Side-chain substitutions in a nanobody against a LuxR family regulator

The target was a LuxR family transcriptional regulator from Chloroflexota, possibly a single domain of it: MHEGQLSPRERDVARLVAGGMTNAEIARLLGLSASTVKHYVGSAIRKAGVSNRVALAIRLRSEESGFLTHCD

The starting binder was a nanobody: QVQLVESGGGLVQAGGSLRLSCAASGFTTSPLLMGWYRQAPGKQRELVAAILLGLGTEYADFVKGRFTISRGNAKNTVYLQMNSLSVEDTAVYYCATATYISGSFRTGIYWGQGTQVTVSS

Predicted complex (target, then binder):
Amino acid sequence: MHEGQLSPRERDVARLVAGGMTNAEIARLLGLSASTVKHYVGSAIRKAGVSNRVALAIRLRSEESGFLTHCD
Amino acid sequence: QVQLVESGGGLVQAGGSLRLSCAASGFTTSPLLMGWYRQAPGKQRELVAAILLGLGTEYADFVKGRFTISRGNAKNTVYLQMNSLSVEDTAVYYCATATYISGSFRTGIYWGQGTQVTVSS
């Protein structure tokens, strides 16, 4: 997943998903509605080219671990 | 251990200003979020302002430009500049962070003990 594809809000929500937070928890933490969070999660799934929330979380964890490539 | 220490609370007259500070320590990686939350008596804790790792900031609607969240020179300090305070801003203000739990892919939420802000009319 390229950093330029996800908006800052989508990336932040996706990182919280990768950390195991529910949409309700994310909504409370960010002052958003649960439906708004669901929208961001759905958008991140599409932009990442993965099939679901679990796959999104795995992709994000891989990219943020110290085991990822160091192209940055 | 992640530890959060708030300071800067106190008594202030309506229309006045306060600057809250939060010193955080014990991170192994950059936190996913650092932010300020408040709780008035009889109400649920609510977001005031947050800084997220993606460089986004979130402000609650009631802030209406009166408060500004910022990071200090040290990455583990956040400030909340509070201007044009009113009685409705009276609450305990909590610093919070969301970060990975050591040895885990799970995110933990860590809270400070809170600092009281009291606005008198």

The site combined helical and loop residues of the target. The helices supplied P8, the charged R9, R11, D12, R15, R28 and R61, and the nonpolar L16, A18, G19, L29 and L30, while loops added G20, M21, G31 and L68, among others. All structures and outcomes here were predicted by a model, and none was measured. Numbering runs sequentially along each chain and follows no antibody scheme. Substitutions are always in the binder, and each candidate was built on and compared with the baseline, the best design up to that point.

The first candidate, Y100R in CDR3, was more likely to bind than the start, by the model. The start could not be placed reliably on the target, so the tyrosine's contacts were unknown. The arginine formed a salt bridge with target E64, and this charge pairing may have helped settle the orientation. Y100R became the baseline.

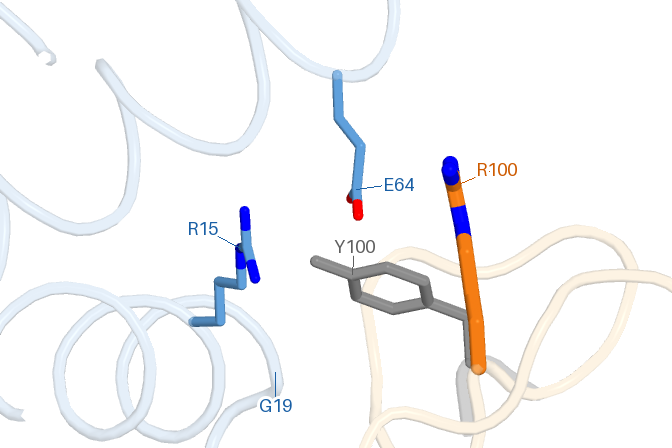
Y100R near target R15, G19 and E64, with the old side chain in gray, the new one in orange and target residues in blue. Throughout, dashed lines are the polar contacts of just the one model drawn; a bond that most other predictions lack is treated as absent in the text.

G54S+T107V was predicted to bind more tightly, and both substitutions were kept. In CDR2, the glycine had only grazed target D12, whereas serine hydrogen-bonded to it through backbone and side chain and rested against target P8. In CDR3, valine preserved the threonine's packing and backbone hydrogen bond with target G19. The new contacts pointed to serine, but neither substitution was tested alone.

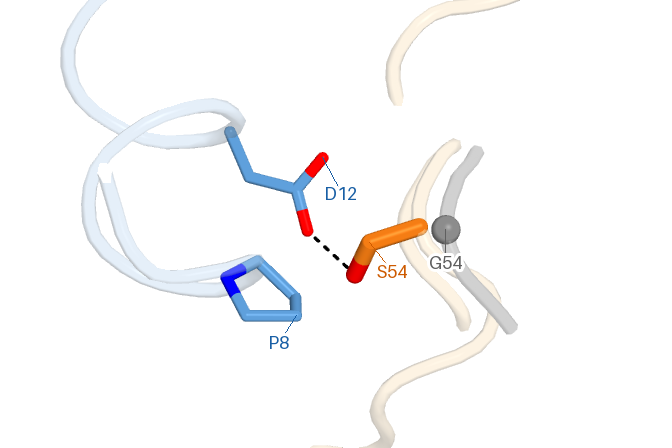
G54S beside target P8 and D12.

With L52N+S54K, both in CDR2, predicted binding became far weaker. Binder L52 had lain against target D12 and L30, and binder S54 against target P8 and D12, but the candidate had no dependable placement. Lost nonpolar surface or a poorly accommodated lysine could have been responsible.

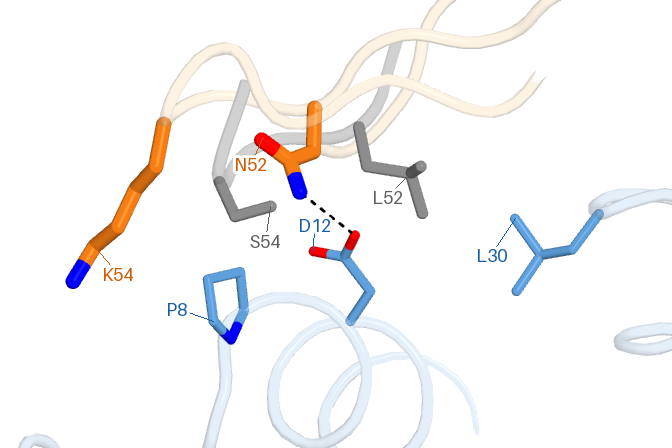
L52N and S54K with target P8, D12 and L30.

The model rated L33Y+R106S much less likely to bind and could not settle on a complex. In the baseline, L33 of CDR1 had leaned on target L29, while R106 of CDR3 merely brushed target G19 and G20. Tyrosine may have been too bulky for the leucine pairing, although its effect could not be separated from the serine's.

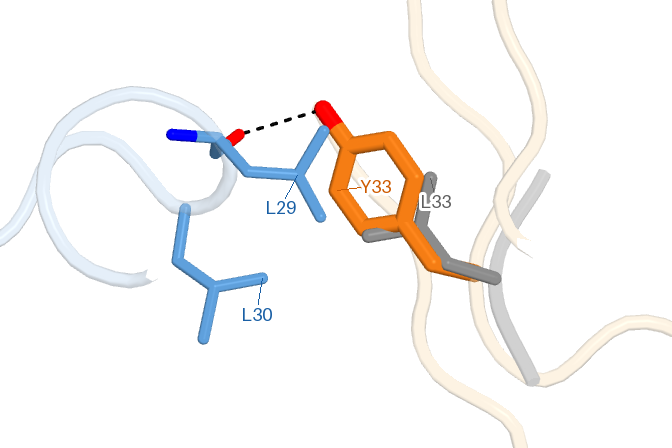
L33Y next to target L29 and L30.

F105S+V107S, in CDR3, was predicted to bind more weakly. The phenylalanine had packed against target R61, which serine scarcely reached. Binder S107 kept the valine's packing and backbone hydrogen bond with target G19. The visible loss was therefore at position 105, though added polarity at 107 might also have mattered.

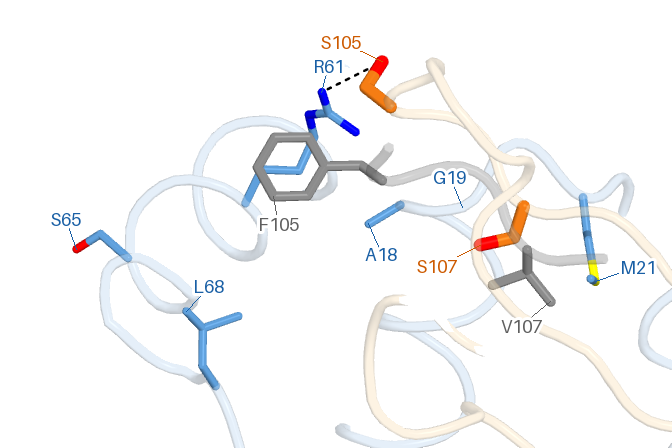
F105S and V107S among target A18, G19, M21 and R61.

L32Y, in CDR1, left predicted binding about the same and was not kept. Like the leucine, tyrosine lay against target R15 and L16, and it added a hydrogen bond to target E64. Such a bond may bring little net gain, because both partners give up bonds to water to form it.

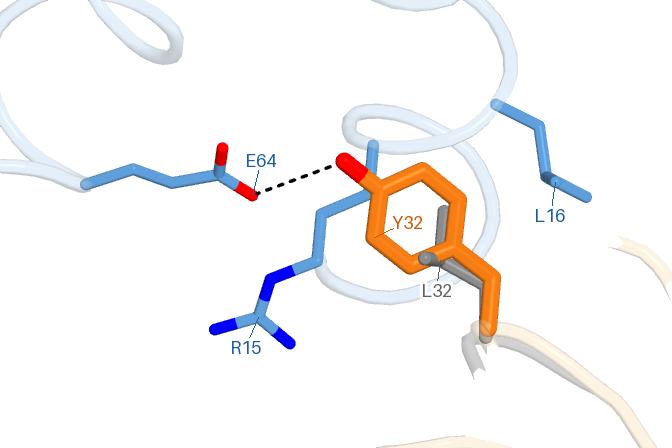
L32Y with target R15, L16 and E64.

L32M+F105I was less likely to bind, by the model. Methionine still met target R15 and L16, and isoleucine still met target R61. With the partners unchanged, the contacts did not explain the decline.

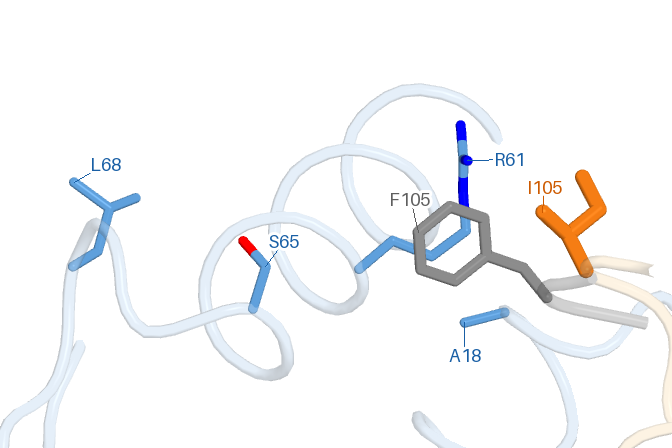
F105I near target A18, R61, S65 and L68.

R106G weakened predicted binding. The arginine had made only glancing contact with target G19 and G20, and glycine retained a trace of that with G19. So small a loss hardly accounted for the result, and one possibility is that glycine made CDR3 more flexible and costlier to hold in place.

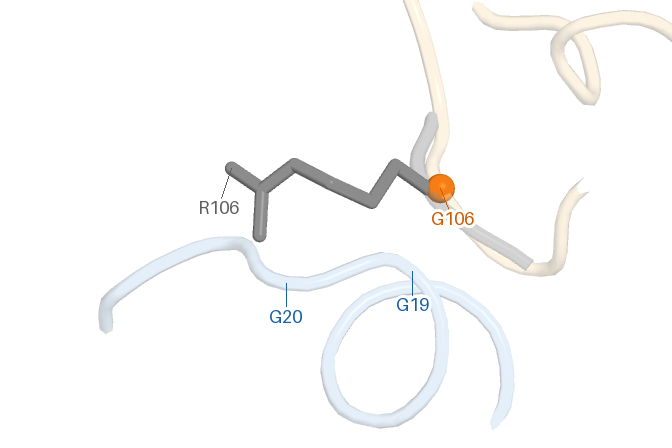
R106G beside target G19 and G20.

L52R+E58V, in CDR2, came out roughly level with the baseline in the model. The binder shifted on the target. Arginine gave up the leucine's contact with target D12, but stayed against target L30 and hydrogen-bonded to its backbone. Valine lost the glutamate's salt bridge to target R9 and only skimmed target L30 and G31. Elsewhere, binder L32 gained contact with target D12 and binder S54 with target R9, while binder R100 approached the similarly charged target R15. Binder L47 left target L30 and G31, and binder L53 left target R15. Gains and losses apparently balanced, and the baseline stood.

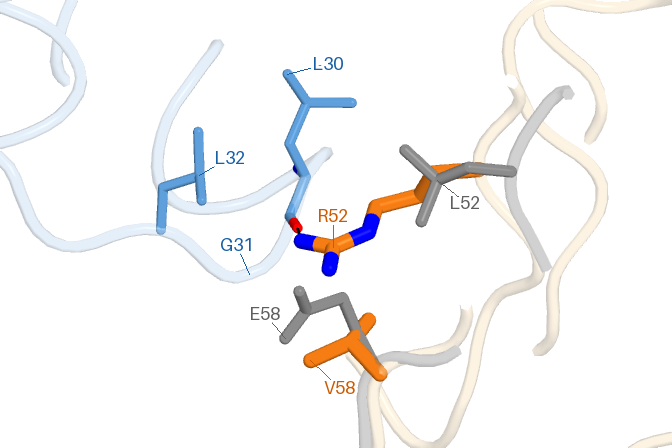
L52R and E58V near target L30, G31 and L32, with the old binder superimposed on the new pose.

F105Y made no appreciable difference to predicted binding and was not carried forward. Tyrosine rested on target R61 as phenylalanine had, suggesting that the ring did the same work and the hydroxyl added little.

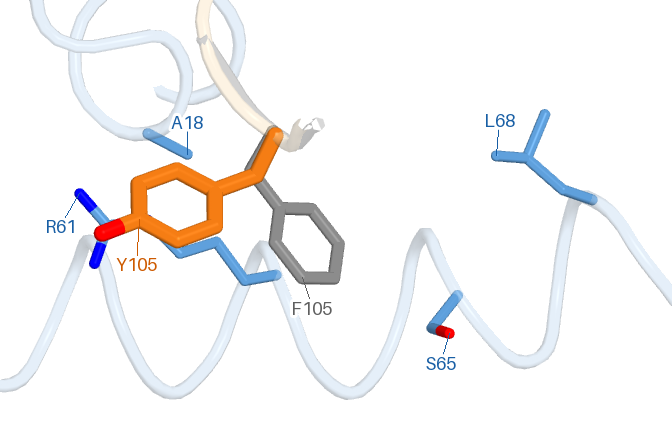
F105Y with target A18, R61, S65 and L68.

E58S+F105V was about as likely to bind as the baseline, by the model, and did not replace it. Serine exchanged the salt bridge to target R9 for a hydrogen bond, and valine maintained packing against target R61. In this combination, neither the charge at binder position 58 nor the ring at 105 seemed essential.

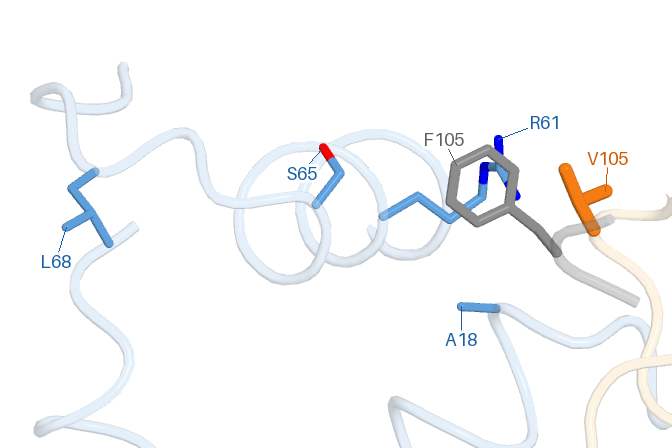
F105V among target A18, R61, S65 and L68.

With R106M, predicted binding was essentially unchanged, and the baseline kept its arginine. Methionine settled against target G19 and G20, which arginine had only brushed. Set beside the glycine result, this suggested that a substantial side chain mattered more here than a positive charge.

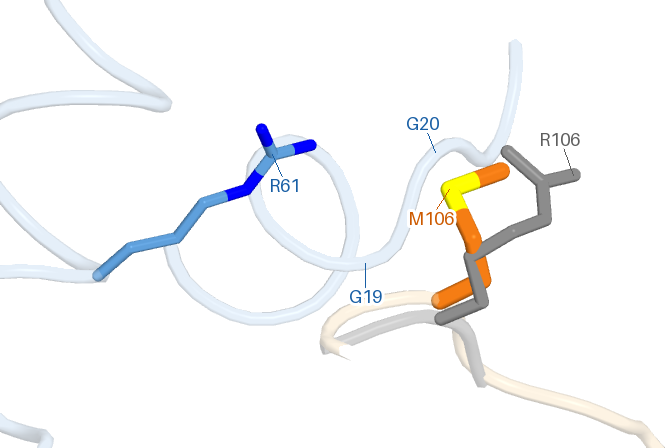
R106M beside target G19, G20 and R61.

For L52K, the prediction was weaker binding. Lysine formed a salt bridge with target D12, but lost the leucine's contact with target L30 and sat near the positive target R9. Binder S54 also lost its backbone hydrogen bond to target D12, while binder L32 and I109 parted from target L16 and L29, respectively. Repulsion and a loosened interface plausibly outweighed the new charge pair.

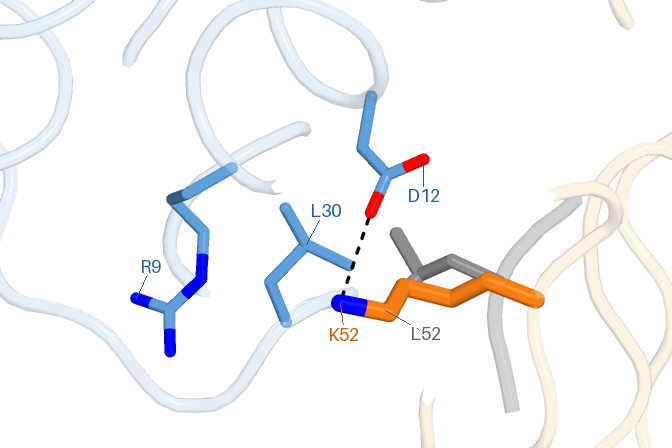
L52K with target R9, D12 and L30.

V107E was predicted to bind far more weakly, and no reliable complex emerged. Valine had fitted against target G19, their backbones joined by a hydrogen bond that threonine and serine had also supported. A longer, charged side chain was probably hard to accommodate where the chains came so close.

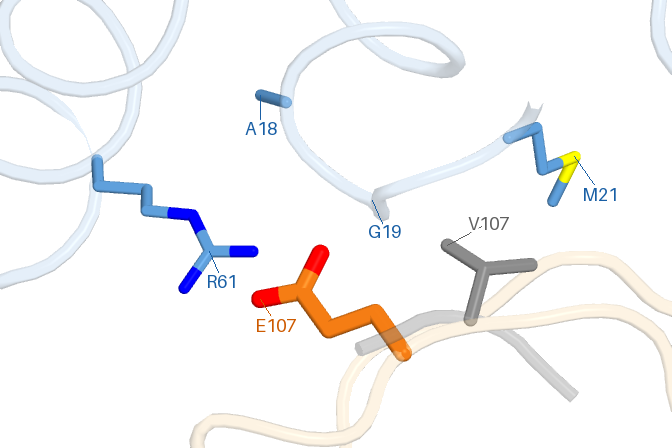
V107E near target A18, G19, M21 and R61.

L33S+F105A made binding much less likely, by the model, and left the binder's position uncertain. Both substitutions shortened nonpolar side chains, which had engaged target L29 and R61, respectively. Lost packing was a reasonable explanation, but the share of each was unknown.

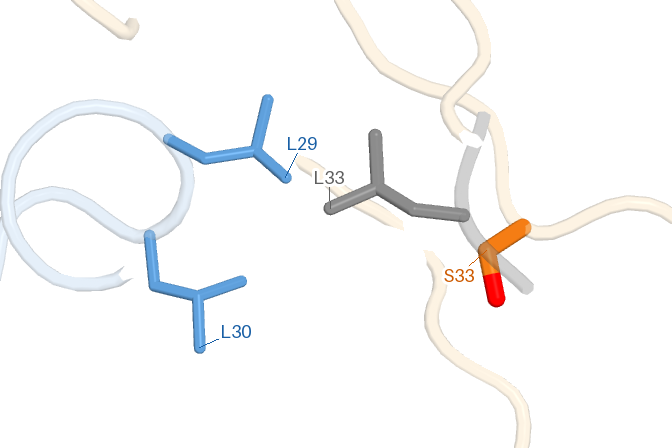
L33S near target L29 and L30, with the candidate superimposed on the baseline's pose.

L33G was predicted to bind far more weakly. Removing the side chain that had leaned on target L29 left no trustworthy placement. This single substitution isolated the position, and together with the tyrosine and serine candidates it suggested a need for a nonpolar side chain of about leucine's size.

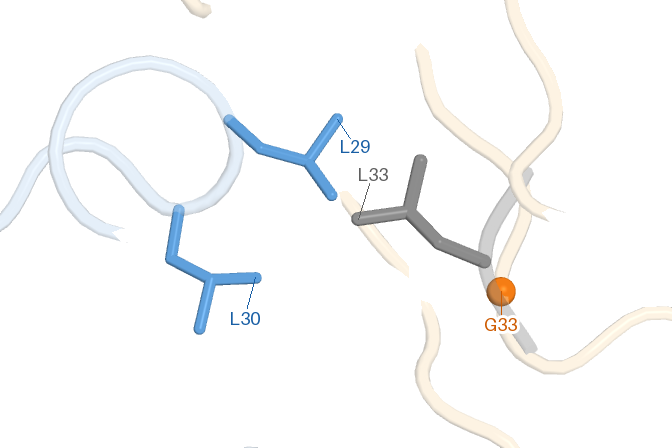
L33G next to target L29 and L30.

The model judged F105G+R106S less likely to bind. Glycine made a backbone hydrogen bond to target R61 in place of the ring's packing, and serine only grazed target G19. Binder R100 also came near the positive target R61. Lost packing, repulsion and a more flexible loop could all have contributed.

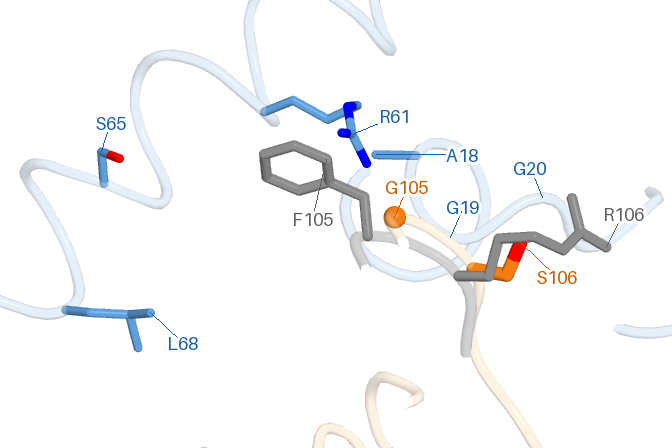
F105G and R106S among target A18, G19, G20 and R61.

L52H+F105L was much less likely to bind, by the model. The original residues had covered target D12 and L30 from CDR2 and target R61 from CDR3, but the candidate could not be positioned with confidence. Histidine may have suited target L30 poorly, although the altered shape at binder position 105 could not be excluded as a cause.

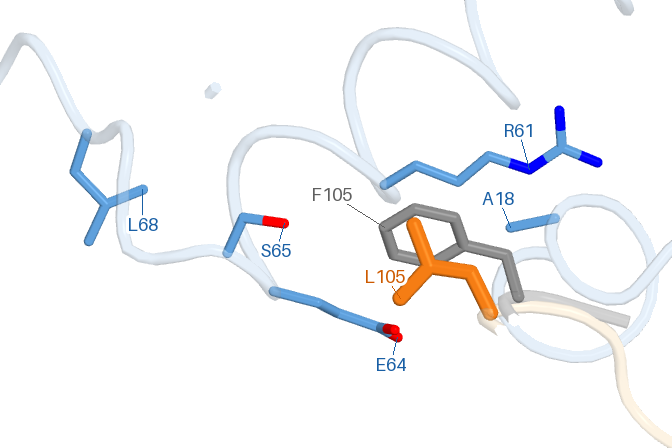
F105L near target A18, R61, E64 and L68.

T29F+S54F was predicted to bind more tightly and became the baseline. In CDR1, threonine had made no consistent contact, whereas phenylalanine reached target L68. In CDR2, F54 gave up the serine's side-chain hydrogen bond, kept the backbone bond to target D12, and spread across target P8, R11, D12 and R15. Binder L52 lost contact with target D12, and binder L53 with target R15. Aromatic rings can lie against leucine, proline and arginine, so broader packing probably outweighed these losses, though neither substitution was tested alone.

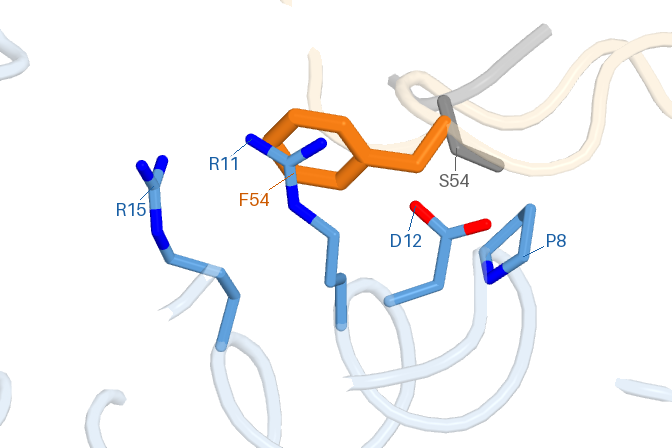
S54F with target P8, R11, D12 and R15.

The best design overall differed from the start by T29F+G54F+Y100R+T107V. By the model, it was far more likely to bind than the start, and its interface was predicted with confidence. Its sequence was: QVQLVESGGGLVQAGGSLRLSCAASGFTFSPLLMGWYRQAPGKQRELVAAILLFLGTEYADFVKGRFTISRGNAKNTVYLQMNSLSVEDTAVYYCATATRISGSFRVGIYWGQGTQVTVSS

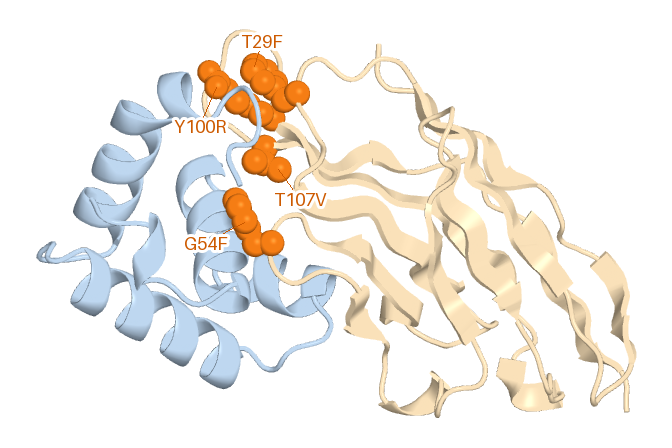
The final complex, with the target in pale blue, the binder in pale orange and side chains that differ from the start as orange spheres.

The predictions favored a largely nonpolar binder surface secured by backbone hydrogen bonds. Binder L33, L52 and I109, with framework Y37 and L47, covered the patch formed by target M21, L29, L30 and G31. The backbone of binder residues 53 to 55 bonded to target D12, and that of V107 to target G19, where a small, uncharged side chain appeared to fit. Phenylalanines at binder positions 29 and 54 were favored as a pair, reaching target L68 and the helix from P8 to R15. Leucine or tyrosine served at binder position 32 against target R15 and L16, as did phenylalanine or tyrosine at 105 against target R61, with valine tolerated there in one combination. Binder position 106 preferred a long side chain, while the salt bridge from E58 to target R9 seemed replaceable. Arginine was favored over tyrosine at binder position 100, although its salt bridge was not among the final contacts.

The predictions argued against glycine at binder positions 33 and 106, glutamate at 107 and lysine at 52. Paired substitutions also cast doubt on tyrosine or serine at 33, asparagine or histidine at 52, and very small residues at 105. Overall, the model favored preserving and extending close packing over trading it for an extra polar contact.